Side-chain swaps in a minibinder against a bacterial metal-binding protein

The target is a metal-binding protein from bacteria: MQNNSANCTCIKCGMILKNDDIGATKKLINRGATEFMCVPCLALHFCVDEELIRKKIEEYRAYGCSLFIADN

The starting binder is: PDELREILARKGLAEEYEAHKPLLVQDDPEMPETYRDQVILLVESDSEKAKRRIRALILAMRYKMRVRRLSARDRRDFERYIRIGQRKLAQ

In silico complex, binder last:
């Protein structure tokens, strides 16, 4: 089971995903998700600023959340 | 039928149900943690749409507590997340 962003695209806009996008979808939507949104689309989904989600990602990383530790 | 949808629709939150349906209906062992993370994200926003989503999340958590057999820990967690959302709505 691989968290590899090289082959994943955003279900909403088609942007190529990075690991933080996949981690944010799992953290904020469903840990078992198999379809993912990029951070900008997550921001639109929750009606919040993209910067707020990026801030939360850095907080999760600082607390050691495994969804954001590996930057591949 | 989807009782949660009816509850939210009666409160004028049908759009919020459709936007959040995958989370609101999921049966995931990590469900309380995901609700926590969404509440914490949303309370940092001042937008009216974020407040409507918080209302929907509170109703969804109350629904889950009524229809699910939760551990004492999970029940306490849901009650805590509900209070966080309610404090934001009272501001």
């Amino acid at each position: 089971m691989q968290n590899n962003s090289a082959n994943c695209t955003c279900i909403k806009c088609g942007m190529i995903l990075k690991n933080d996008d996949i981690g944010a979808t799992k953290k904020l939507i469903n840990r078992g998700a198999t379809e993912f949104m990029c951070v900008p689309c997550l921001a639109l989904h929750f009606c919040v600023d993209e910067e707020l989600i990026r801030k939360k990602i850095e907080e999760y990383r600082a607390y050691g959340c495994s969804l954001f530790i590996a930057d591949n | 039928p989807d009782e949660l949808r009816e509850i939210l629709a009666r409160k004028g939150l049908a759009e919020e149900y459709e936007a959040h349906k995958p989370l609101l209906v999921q049966d995931d062992p990590e469900m309380p943690e995901t609700y926590r993370d969404q509440v914490i994200l949303l309370v940092e926003s001042d937008s009216e749409k974020a407040k409507r989503r918080i209302r929907a999340l509170i109703l969804a958590m109350r629904y889950k507590m009524r229809v699910r057999r939760l551990s004492a820990r999970d029940r306490r967690d849901f009650e805590r997340y509900i209070r966080i959302g309610q404090r934001k709505l009272a501001q």

All structures here are computed models, and every binding outcome is a prediction drawn from them rather than a measurement.

We begin with E30->D/Q38->I in the binder's third helix. E30 forms a salt bridge with target R31, while Q38 hydrogen-bonds to the backbone of target L28 and rests against F46. With these swaps, the binder is predicted to bind about as tightly. I38 meets target L28 and F46, and binder D37 takes over the salt bridge, so gains may offset losses. The starting design remains the incumbent, our best so far.

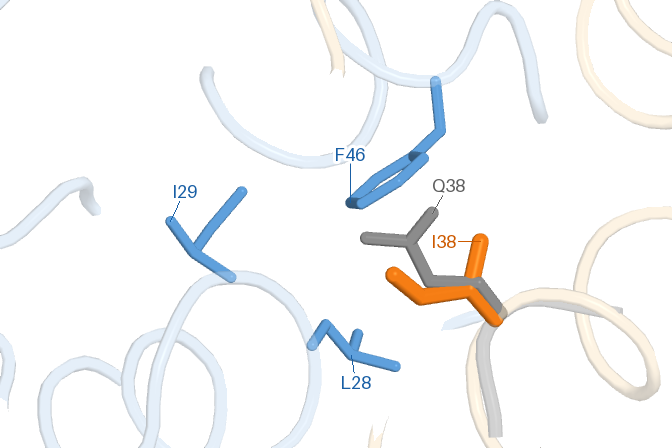
Q38->I beside target L28, I29 and F46, with the old side chain gray, the new one orange and target residues blue. These views use one predicted model apiece and draw its polar contacts as dashes; the discussion ignores those that don't recur across predictions.

L41->K/E44->S changes the same helix. L41 nestles among target L28, F46, L52 and I53; E44 touches target L52 and pairs with K55 and K56, near the like-charged E59. If these swaps are made, binding is expected to be far poorer. The binder cannot be placed reliably, so its new contacts are unknown. Burying lysine's charge among hydrophobic groups is probably costly, as is removing salt bridges.

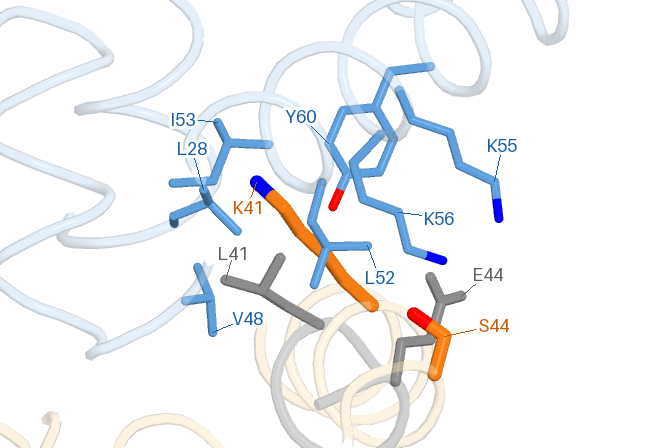
L41->K/E44->S overlaid on the incumbent's pose, with target L28, V48, L52, I53, K55 and K56.

Q38->E/L41->G replaces two binder residues that both contact target L28 and F46. Against the target, this variant performs far worse than the incumbent in the predictions. No trustworthy pose emerges. Glycine would leave a cavity and loosen the helix, while glutamate would bring charge to a hydrophobic patch; either could be responsible.

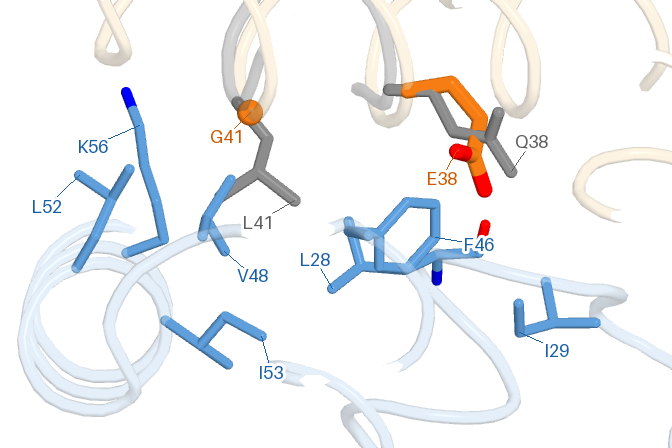
Q38->E/L41->G overlaid on the incumbent's pose, with target L28, F46, L52 and I53.

In A19->L/S45->N, the second helix's A19 grazes target H45, and loop residue S45 grazes target C47 and V48. The pair probably leaves the binder binding less tightly, according to the models. L19 now leans on target H45, and N45 hydrogen-bonds to the backbone of target C47. However, binder D37 stops packing against target K27 and binder E44 loses its bridge to target K56, suggesting that the larger side chains shift the fit.

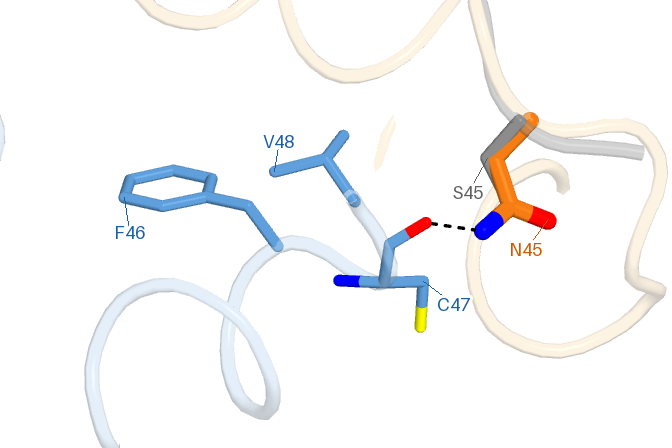
S45->N near target F46, C47 and V48, with the old binder overlaid on the new pose.

T34->K/E44->V alters a third-helix threonine lightly touching target K27, L28 and I29, and the glutamate paired with target K55 and K56. With these swaps, the modelled binder appears to bind much less tightly. Its placement is uncertain, but adding positive charge and removing negative charge plausibly suits this lysine-rich surface poorly.

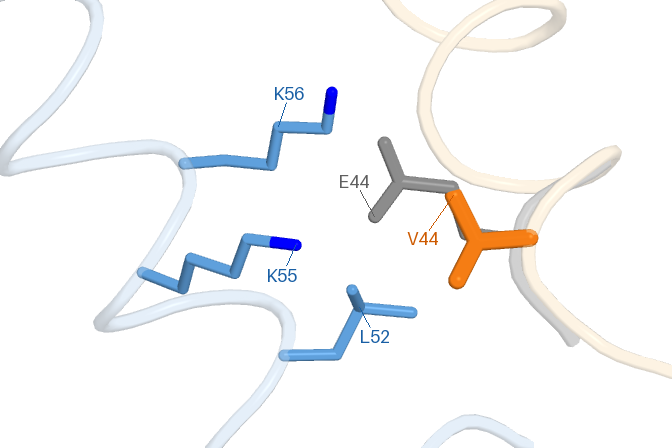
E44->V overlaid on the incumbent's pose, with target L52, K55 and K56.

L42->F/E44->P replaces that glutamate again, along with a leucine lying against target F46. If both swaps are made, predicted binding is far poorer. There is no dependable pose to inspect. Proline cannot form the salt bridges and may distort the third helix, while phenylalanine may crowd target F46.

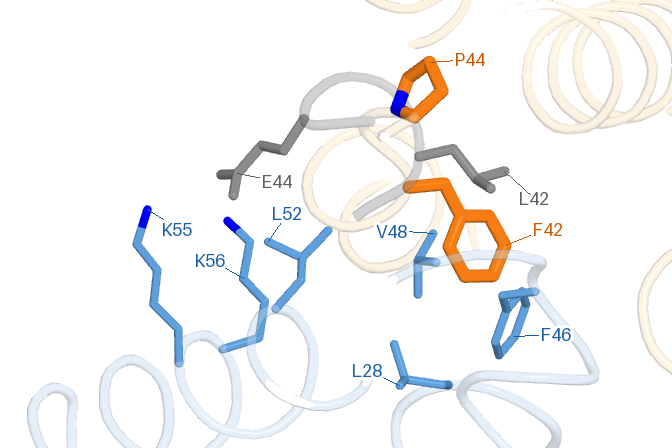
L42->F/E44->P overlaid on the incumbent's pose, with target F46, L52, K55 and K56.

In Q26->T/R36->Y, loop residue Q26 brushes target N30, and the third helix's R36 sits near the like-charged target K27. This variant is computed to perform on par with the incumbent, which stays. T26 remains marginal and Y36 finds no lasting partner. Any relief from repulsion may be offset by binder E44 losing its bridge to target K56.

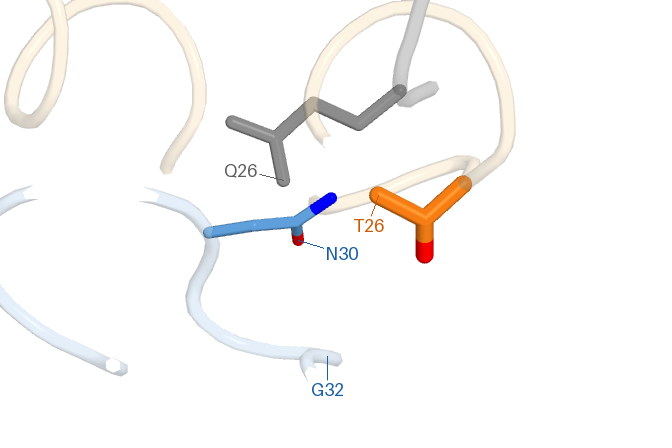
Q26->T near target N30 and G32, with the old binder overlaid on the new pose.

E30->Y/I40->F puts rings in the third helix, where E30 pairs with target R31 and I40 just reaches target K56. Probably, this leaves the binder binding more tightly, the models suggest, and the variant becomes the incumbent. Y30 lies against target R31, while F40 still hardly meets the target. Binder L41 also gains contact with target V48, and binder S47 hydrogen-bonds to the backbone of target C47. An aromatic face suits arginine's flat, charged group, which may explain the gain, though neither swap is tested alone.

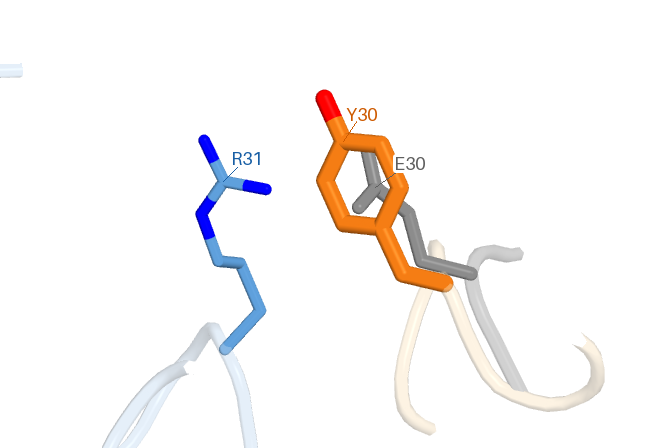
E30->Y beside target R31.

In A19->T/E44->W, A19 starts with a backbone hydrogen bond to target H45, and E44 with its bridges to target K55 and K56. With these swaps, the binder is predicted to bind less tightly. T19 only skims target H45, and W44 keeps contact with target L52 without the bridges. Hydrophobic bulk seems a poor substitute for charge pairing, although the lost hydrogen bond may also matter.

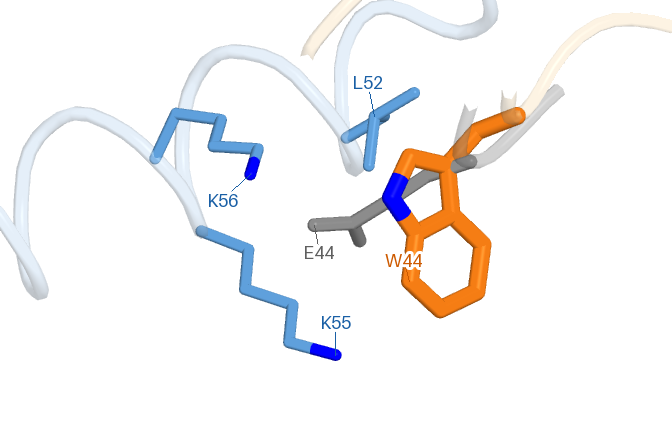
E44->W beside target L52, K55 and K56.

D28->N/K49->P changes a loop aspartate at the fringe of target N30 and R31, and a fourth-helix lysine resting on target C47. If these swaps are made, binding is expected to be better, so both are carried forward. N28 remains peripheral, P49 keeps the lysine's partner, and binder Q26 moves its hydrogen bond from target N30 to the backbone of I29. These contacts explain little; proline may stiffen the start of its helix.

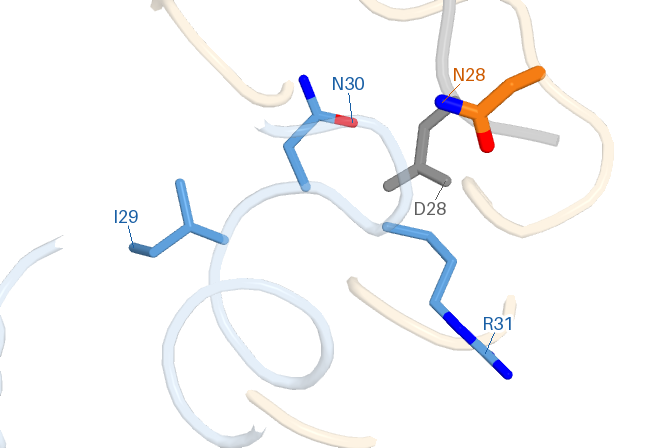
D28->N beside target I29, N30 and R31.

E33->Q/L41->Q replaces a third-helix glutamate paired with target K27 and the leucine amid target L28, F46, L52 and I53. In the predictions, this variant performs far worse than the incumbent. No reliable pose results. The lost salt bridge may contribute, but lysine, glycine and glutamine at binder position 41 all accompany large losses, suggesting a need for hydrophobic bulk.

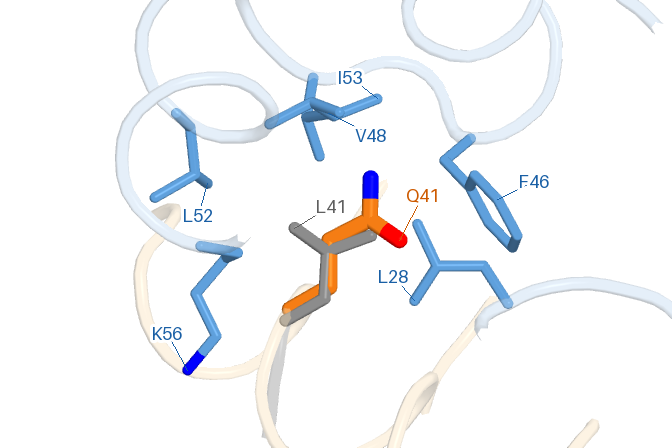
L41->Q overlaid on the incumbent's pose, with target L28, F46, L52 and I53.

E33->D/R53->M shortens that same partner of target K27 and replaces a fourth-helix arginine that hydrogen-bonds to the backbone of target H45 and touches F46. The pair probably leaves predicted binding about as tight, and the incumbent stays. Neither new residue holds a steady contact, but binder H20 now packs and hydrogen-bonds with target H45, perhaps compensating.

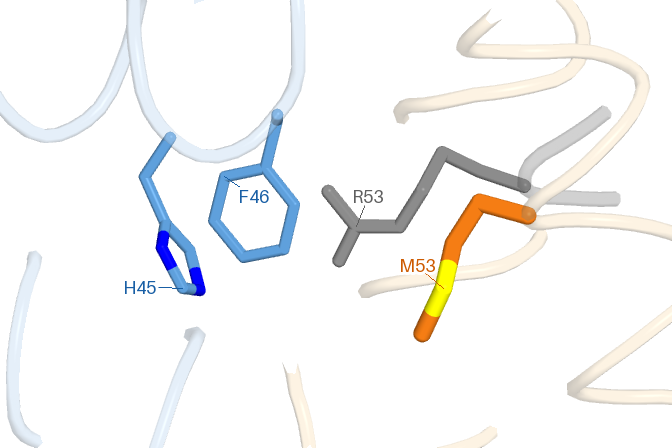
R53->M beside target H45 and F46.

In Y30->D/S45->Q, Y30 lies against target R31, while S45 lightly touches target C47, V48 and L52. With these swaps, the modelled binder appears to bind less tightly. Q45 reaches target V48 and the backbone of D49, but D30 has no stable partner, and binder S47 loses its hydrogen bond to target C47. Losing the ring or disturbing the loop could each account for this.

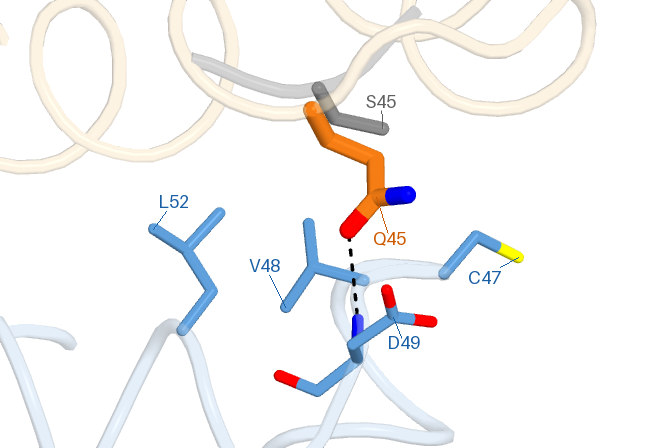
S45->Q beside target C47, V48, D49 and L52.

Y30->D/R53->M replaces both the ring on target R31 and the arginine contacting target H45 and F46. If these swaps are made, computed binding is poorer. D30 still touches target R31, M53 makes no lasting contact, and binder E33 loses its bridge to target K27. Since M53 is tolerated alongside binder D33, suspicion falls on the loss of tyrosine.

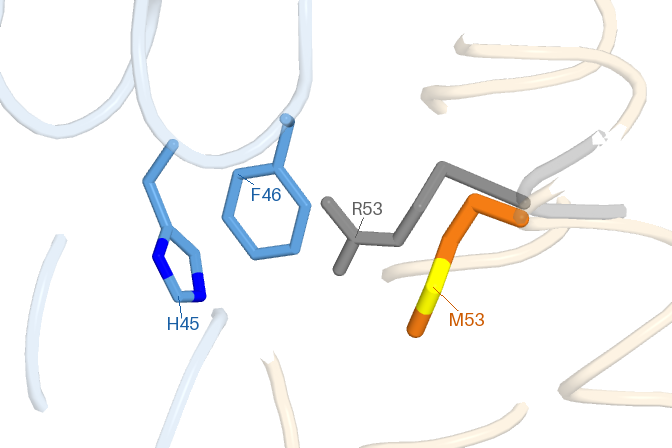
R53->M with target H45 and F46.

In A19->N/S47->I, A19 sits at the edge of target H45, and loop residue S47 hydrogen-bonds to the backbone of target C47. This variant is predicted to perform worse than the incumbent. N19 stays marginal, I47 rests against target C47 without the hydrogen bond, and binder N28 gains one to target N30. Isoleucine lacks serine's hydroxyl, which may explain the loss, though the swap at position 19 could share the cost.

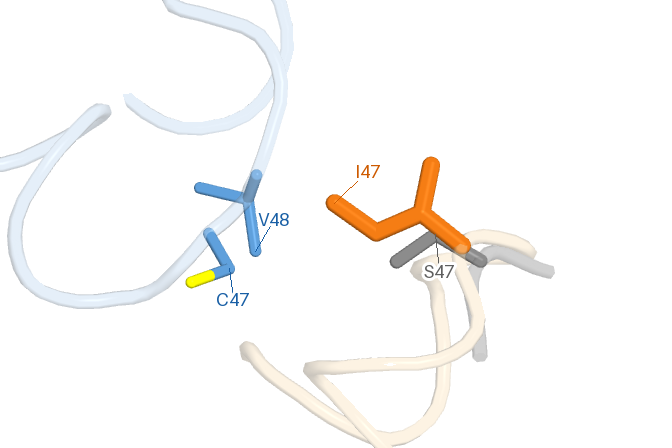
S47->I beside target C47 and V48.

Q38->V/R53->I replaces two polar residues that touch target F46 and hydrogen-bond to the target backbone, at L28 and H45 respectively. The pair probably leaves the binder binding more tightly, the models indicate, and this variant becomes the incumbent. Both new residues pack against target F46, and V38 also against target L28. Binder H20 engages target H45, and binder L23 meets target I29. Branched hydrophobic groups plausibly suit this patch, but the earlier pairs containing I38 or M53 bring no gain, so shape or combination may matter.

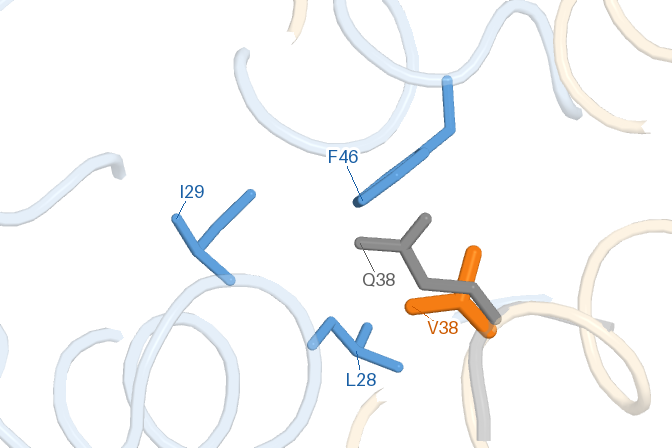
Q38->V beside target L28, I29 and F46.

In H20->L/D37->Y, the second helix's H20 hydrogen-bonds to target H45 and lies against it and F46, while the third helix's D37 pairs with target K27 and touches Y60. With these swaps, the binder is expected to bind less tightly. Both new residues keep their packing partners, but the hydrogen bond and salt bridge disappear, and binder E33 loses a bridge to target R31. Packing alone seems not to make up for these polar links.

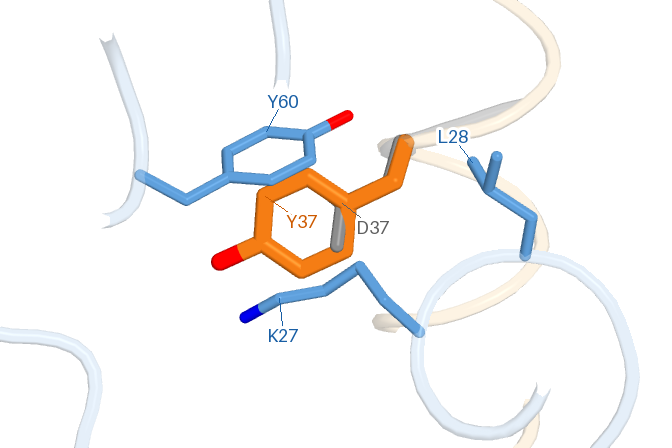
D37->Y beside target K27, L28 and Y60.

The best design of the series carries D28->N/E30->Y/Q38->V/I40->F/K49->P/R53->I and is predicted to bind far better than the start, with a confidently modelled interface. Its sequence is: PDELREILARKGLAEEYEAHKPLLVQDNPYMPETYRDVVFLLVESDSEPAKRIIRALILAMRYKMRVRRLSARDRRDFERYIRIGQRKLAQ

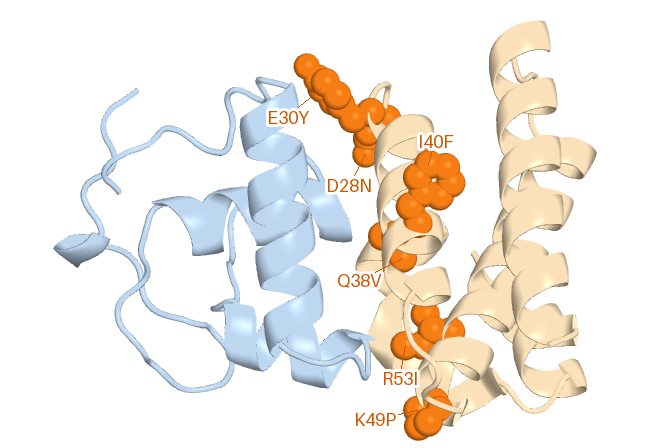
The final complex, with the target pale blue, the binder pale orange and the side chains that differ from the start as orange spheres.

The predictions favor a binder whose third helix covers the target's hydrophobic patch of L28, F46, L52 and I53. Leucine at binder position 41 is central, flanked by hydrophobic side chains at 38, 42 and 53. Around this core, they favor acidic residues at binder 37 and 44 to meet target K27, K55 and K56, and an aromatic ring at binder 30 against target R31. At the edge, they favor keeping binder H20 to hydrogen-bond with target H45, and small serines at binder 45 and 47 beside target C47 and V48. They disfavor charge, polarity or a cavity at binder 41, loss of the acid at 44, and extra bulk in the loop that follows. Because every variant changes two residues, each of these preferences remains an inference.